# Substitutions in an antibody Fv against a head decoration protein

The target is a head decoration protein of bacterial origin. The antibody's site on it consists mostly of strands and loops, with both hydrophobic and acidic side chains.

Target sequence: MTEKYPKEAHYIPHQLRAGDFPVVTESVIFGANQVLQAGAVVGVNAEGHYVLSVAAAEDTSKNPVAICYHDIVTDDSPAHGVVQLTGEVLGEQLQLGEGHTVSSVKAALRPLSIFVR

Starting Fv: VH: QVQLQQSGPRLVRPSQTLSLTCAISGDSIKNQVQIWSWIRQSPSRGLEWLGRTIVYSYVKNDYAVSVKSRITVNPDTSRNQFTLQLNSVTPEDTALYYCARSPIRSSNLLALYFDYWGQGTLVTVSS VL: QSALTQPASVSGSPGQSITISCTGTSSDVGKLKYVNWYQQHPDKAPKVLLYEVSKRPSGVSSRFSGSKSGNTASLTISGLQAEDQADYHCSSATSKGLVVFGGGTKLTVL

Folding the sequences together gives this model.
């Protein structure tokens, strides 16, 4: 049984999901001091925490790896949350960090089975 | 073109509530990649950030410690504006008040800067 | 009293380079992980010059540059021009994301 149940309905992003490709989610730790909306394109930093992906970041977080599944503002400490690992998403609904575009993240996410439409 | 237009009274008596409005055009208060703040400026204190509102599926507000007990920032999504209320004012609250926008570009709350500012409203608190 | 200290004033002649410092004076703001700089002409709202220490928004001259060493950030203005005469403000944030401004520096162009 590899399928995960989605969070409560009020956390499912409006219009983020674009098709029938299976959505896989995962519980993760978001880094401190983040302001993320559902649809934020995230990467993993040197501490293993998920943060908004910024193209010029000095660590692996520069590489898009997942989509933030719900709105979250983290305070001065990391917090638990949920990312989407697979599925079809609407490019117009994405939150993009500095230096990323819909086109660049579409290319980076396709090998991970995240398809930007 | 993003513009922030301020309005509100310029004279407030001590112990009353200072109330200012910032109307947004060319952007939306519900834009989840933007943060909306109030900042004031006086000769004695320079620029002083007062607080912000972040409008998501819920509203999150953060306030400066110095005013936290007296301040409220309220978004009004139907009018595309946000307000400052500062209770129990004293002459030390006399200042030029600005509203301002912060884009969420590169990381997080520690990195915010203010790219658009309102025109400023000089509020005098005196008897 | 601000947790960020700037000199009250600096001056320079046209064509010269000048530097304005911004020093964190408290343990919470002293690391200066992110520093922003604003220019303010008389009777005008501040205008952002630099964010995240050294990044320039579109439309800001490359004569403005920023750096940081330890708990001190620096704004450098090269090729000083008369229009650079203004107040300059630095800002940063506490670990809880609360914004702090420096006291401001008045730049006079002689």

All structures and binding outcomes here are predictions, with no measured affinities behind them. Numbering is sequential along each chain. HC and LC mark the antibody's heavy and light chains, and residues without either label belong to the target. Each step is compared with the incumbent, the best design so far.

## Step 1: HC K60L and HC S106K

HC Lys60 in CDR-H2 lies against Val73 and forms a salt bridge with Asp75, while HC Ser106 in CDR-H3 only grazes Val54 and Glu98. With both substituted, predicted binding is much weaker, and the starting design stays.

The variant cannot be placed reliably on the target. Losing the salt bridge may matter, but neither substitution is tested alone.

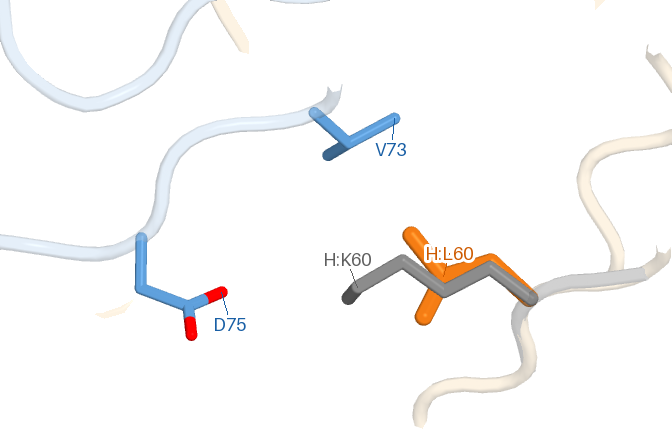
HC K60L laid onto the earlier pose near Val73 and Asp75, with the old side chain gray, the new one orange and target residues blue. Each close-up shows one of several predicted models, with close polar atoms joined by dashes; the description keeps to bonds found in a majority of the models.

## Step 2: HC S107G

HC Ser107 in CDR-H3 makes marginal contact with Gln34 and Val54. The glycine variant is a far better predicted binder and becomes the incumbent.

HC Gly107 forms a backbone-to-backbone hydrogen bond with Val35. HC Ile35 also gains contact with target Val35, while HC Asn108 loses its packing on Asn33. Glycine's small size and backbone freedom probably let the loop approach the target strand.

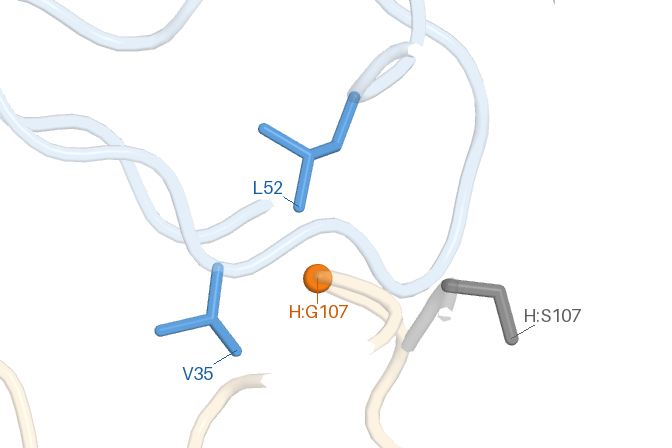
HC S107G with target Val35 and Leu52.

## Step 3: HC Y56H

HC Tyr56 in CDR-H2 rests against Val35, Leu36, Asp71 and Val73, and hydrogen-bonds to the Leu36 backbone. Predicted binding is essentially unchanged with histidine, so the incumbent stays.

The smaller ring touches Gln37 and Asp71. HC Ile54 replaces HC Ile35 against target Val35, and the HC Lys60 salt bridge disappears. The new packing may offset the losses.

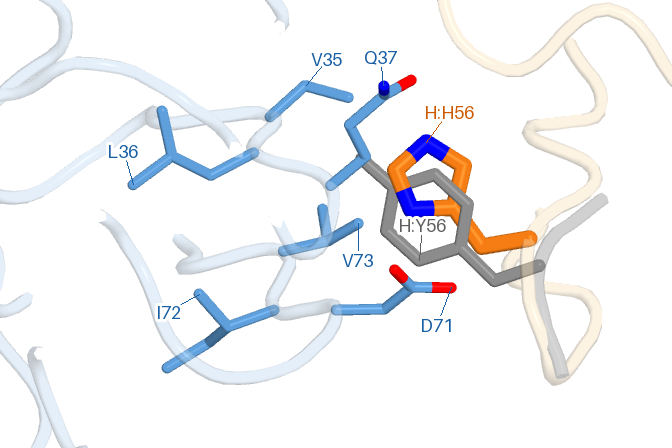
HC Y56H with target Val35, Leu36, Gln37, Asp71 and Val73.

## Step 4: HC I104W and HC N108H

In CDR-H3, HC Ile104 packs against Val35, and HC Asn108 brushes Asn33 and Gln34. This pair is computed to be strongly unfavorable and is dropped.

Tryptophan contacts Gln34 and Val35 and hydrogen-bonds to the Val35 backbone, while histidine meets Asn33. However, HC Tyr56 loses its packing on Val35 and Leu36. The added bulk may disturb the neighboring loop's fit.

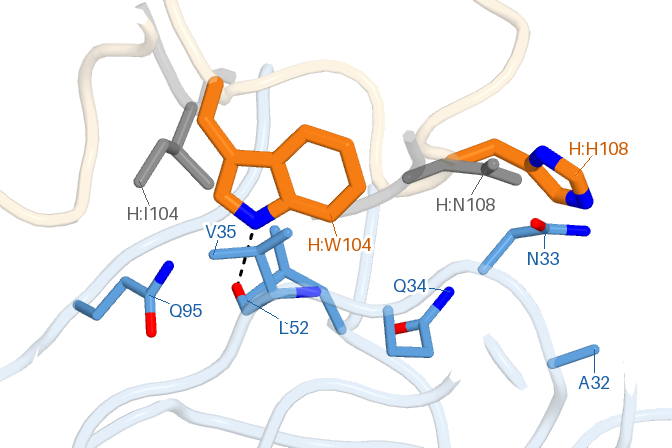
HC I104W and HC N108H with target Asn33, Gln34 and Val35.

## Step 5: HC I104V and LC Y51W

HC Ile104 sits on Val35, and the framework residue LC Tyr51 both packs against Glu98 and hydrogen-bonds to it. The variant is predicted to bind more weakly and is set aside.

Both new residues keep their packing partners, but the hydrogen bond is gone. That is a plausible cause, though the shorter valine may contribute.

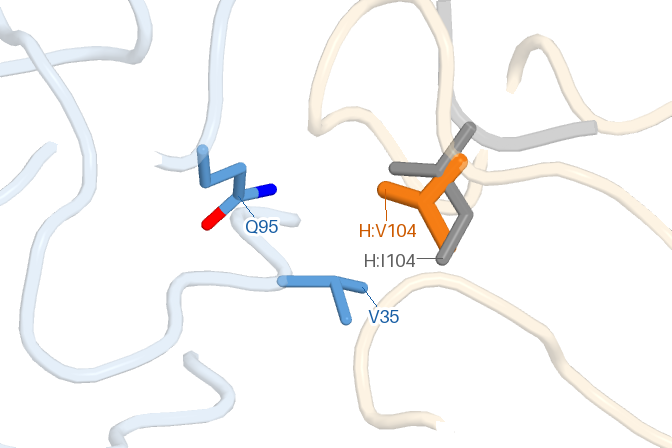
HC I104V with target Val35 and Gln95.

## Step 6: HC Y56H and HC Y58Q

HC Tyr56 spans Val35, Leu36, Asp71 and Val73, whereas its CDR-H2 neighbor HC Tyr58 only skims Asp71, Ile72 and Val73. Predicted binding is about the same, and the incumbent remains.

Histidine touches Val35, Leu36, Gln37 and Val73, and glutamine makes no lasting contact. The surrounding contacts shift as in step 3. The ring of HC Tyr58 seems to add little, at least alongside this histidine.

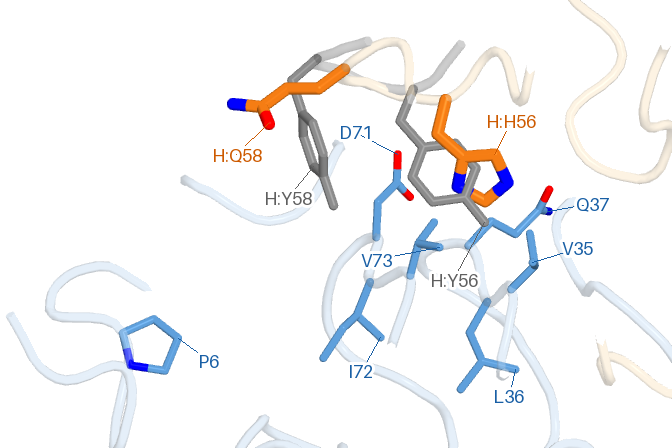
HC Y56H and HC Y58Q with target Val35 to Gln37 and Asp71 to Val73.

## Step 7: HC G107W and LC Y51H

HC Gly107 pairs with the Val35 backbone, and LC Tyr51 hydrogen-bonds to Glu98. The result is a far poorer predicted binder, so neither substitution is kept.

No dependable binding geometry emerges. Tryptophan probably cannot fit where glycine approaches the strand, but its effect cannot be separated from the histidine's.

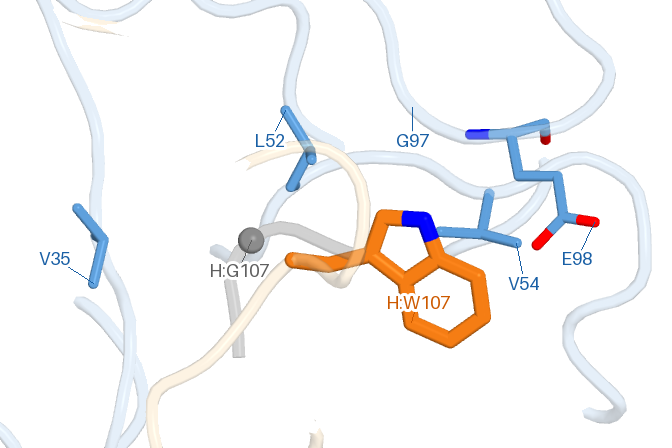
HC G107W with target Val35, Leu52, Val54, Gly97 and Glu98.

## Step 8: HC I35V

HC Ile35 in CDR-H1 leans on target Val35. Predicted binding is reduced with valine, and isoleucine is retained.

Shorter by one carbon, the side chain no longer makes steady contact, which suggests that reach matters here. The hydrogen bond from the HC Ser57 backbone to Asp71 is also lost.

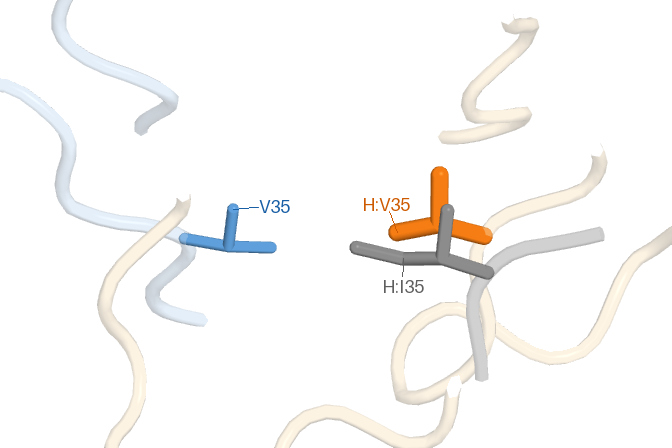
HC I35V with target Val35.

## Step 9: HC Y56W

HC Tyr56 combines ring packing with a hydrogen bond to the Leu36 backbone. Tryptophan is computed to be unfavorable and is not carried forward.

It keeps all of tyrosine's packing partners and adds Gln37, but lacks the hydrogen bond. Histidine lacks that bond too, without penalty, so excess bulk is the likelier explanation.

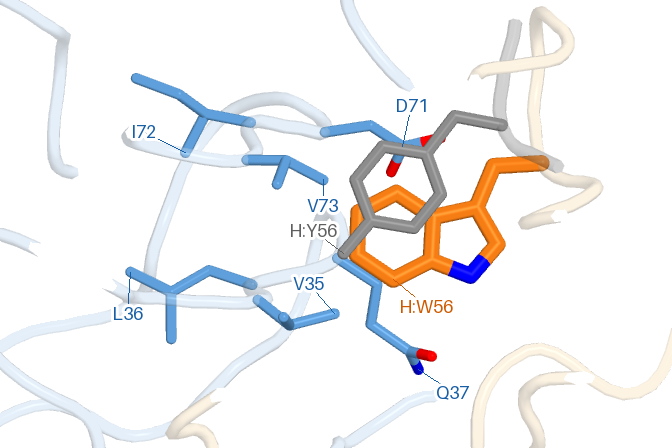
HC Y56W with target Val35, Leu36, Gln37, Asp71 and Val73.

## Step 10: LC Y51F

LC Tyr51 engages Glu98 through packing and a hydrogen bond. The phenylalanine variant is a poorer predicted binder, leaving the incumbent in place.

Only the hydroxyl is removed, yet the ring also loses steady contact. The hydrogen bond probably holds the two side chains together.

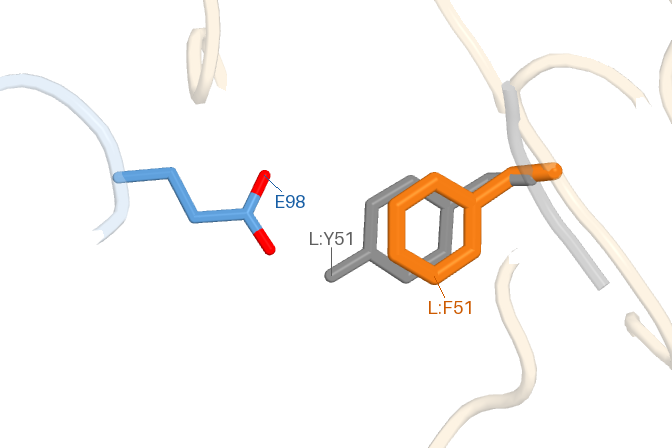
LC Y51F with target Glu98.

## Step 11: HC Q32K

HC Gln32 in CDR-H1 touches Gln37 and Asp71 in the starting design but has no stable contact in the incumbent. With lysine, the Fv is predicted to bind more tightly, and the substitution is kept.

Lysine packs against Gln37 and forms a salt bridge with Asp71. Its length and positive charge likely suit this acidic part of the site.

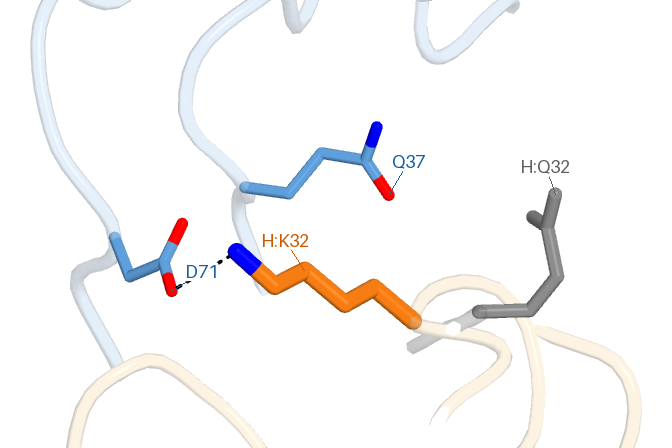
HC Q32K with target Gln37 and Asp71.

## Step 12: HC V33I and HC K60R

HC Val33 in CDR-H1 contacts Gln95, and HC Lys60 now only packs against Val73. Predicted binding is improved, and both substitutions join the incumbent.

The pose shifts. Isoleucine meets Val35 and Gln37, while arginine keeps Val73 and hydrogen-bonds to the Thr74 backbone. HC Tyr56 trades its packing on Val35 and Leu36 for Ile72, and HC Lys32 leaves Gln37. Either substitution, or both, could account for the gain.

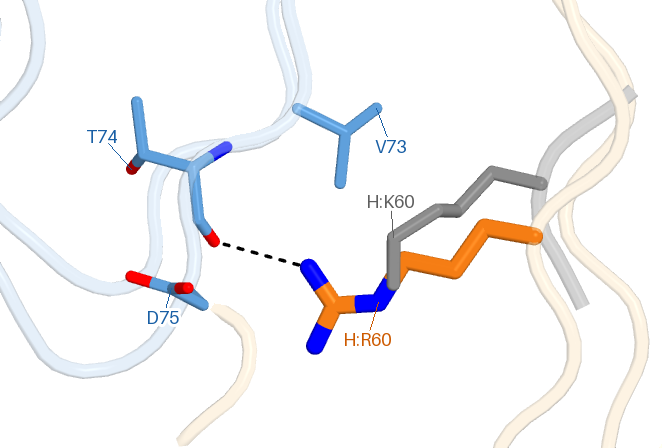
HC K60R with target Val73, Thr74 and Asp75.

## Step 13: HC N108L and HC L109W

HC Asn108 lightly touches Asn33 and Gln34. Next to it in CDR-H3, HC Leu109 pairs with the Asn33 backbone and packs against Asn33 and Val35. Predicted binding is much weaker, and the pair is discarded.

The new leucine remains peripheral. Tryptophan keeps the old contacts, reaches Val73 and hydrogen-bonds to Asp75. But the pose moves, separating HC Ile33 from Val35, HC Ile54 from Val73 and HC Tyr56 from Ile72. These losses may outweigh the local gains.

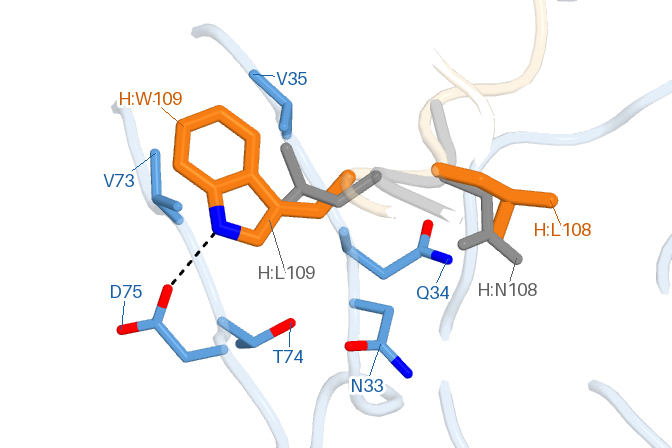
HC N108L and HC L109W with target Asn33, Val35, Val73 and Asp75.

## Step 14: HC G107S

This substitution restores the starting serine in place of HC Gly107, which bonds to the Val35 backbone. The variant is predicted to bind far more weakly, so glycine stays.

Serine makes no steady contact, and HC Tyr56 loses Ile72, although the HC Ile33 backbone gains a hydrogen bond to Gln37. As in step 2, even a small side chain appears to prevent backbone pairing.

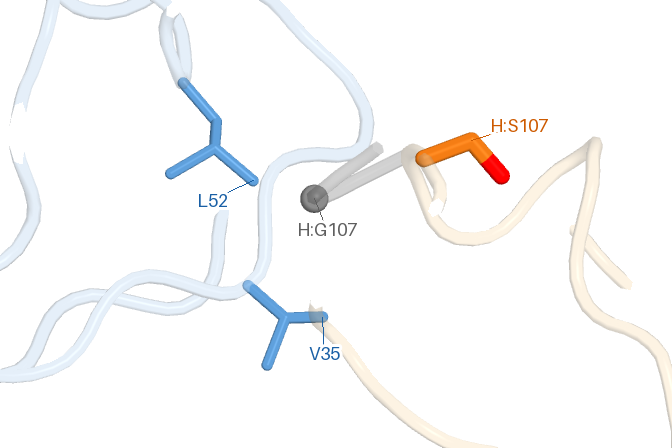
HC G107S with target Val35 and Leu52.

## The best design: HC Q32K, V33I, K60R and S107G

The incumbent from step 12 ranks highest. It is a far better predicted binder than the start, and its interface is modelled with confidence.

Final Fv: VH: QVQLQQSGPRLVRPSQTLSLTCAISGDSIKNKIQIWSWIRQSPSRGLEWLGRTIVYSYVRNDYAVSVKSRITVNPDTSRNQFTLQLNSVTPEDTALYYCARSPIRSGNLLALYFDYWGQGTLVTVSS VL: QSALTQPASVSGSPGQSITISCTGTSSDVGKLKYVNWYQQHPDKAPKVLLYEVSKRPSGVSSRFSGSKSGNTASLTISGLQAEDQADYHCSSATSKGLVVFGGGTKLTVL

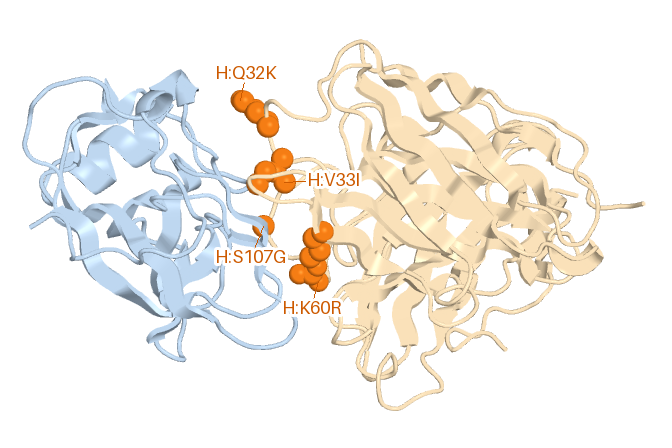
The final complex, with the target pale blue, the Fv pale orange and side chains that differ from the start as orange spheres.

## What this target wants

The predictions favor a CDR-H3 that lies backbone to backbone with the target, pairing HC Arg105 with Glu98, HC Gly107 with Val35 and HC Leu109 with Asn33. Glycine at HC 107 is the clearest preference.

Around target Val35, they favor aliphatic side chains: HC Ile33, HC Ile104 and HC Leu109, with isoleucine over valine at HC 35. Near Val73, HC Ile54 adds packing, and HC 56 accepts tyrosine or histidine.

The acidic residues suit donors and positive charges, with LC Tyr51 and LC Lys55 at Glu98 and LC Lys96 at Asp76. Lysine is favored at HC 32, although its Asp71 salt bridge is not among the final model's steady contacts. HC Arg60 and HC Ile33 are supported only as a pair.

The predictions argue against removing the LC Tyr51 hydroxyl or adding bulk to the interface. Every variant that introduces tryptophan is a poorer predicted binder, even when it gains contacts, though only HC Y56W tests that residue alone.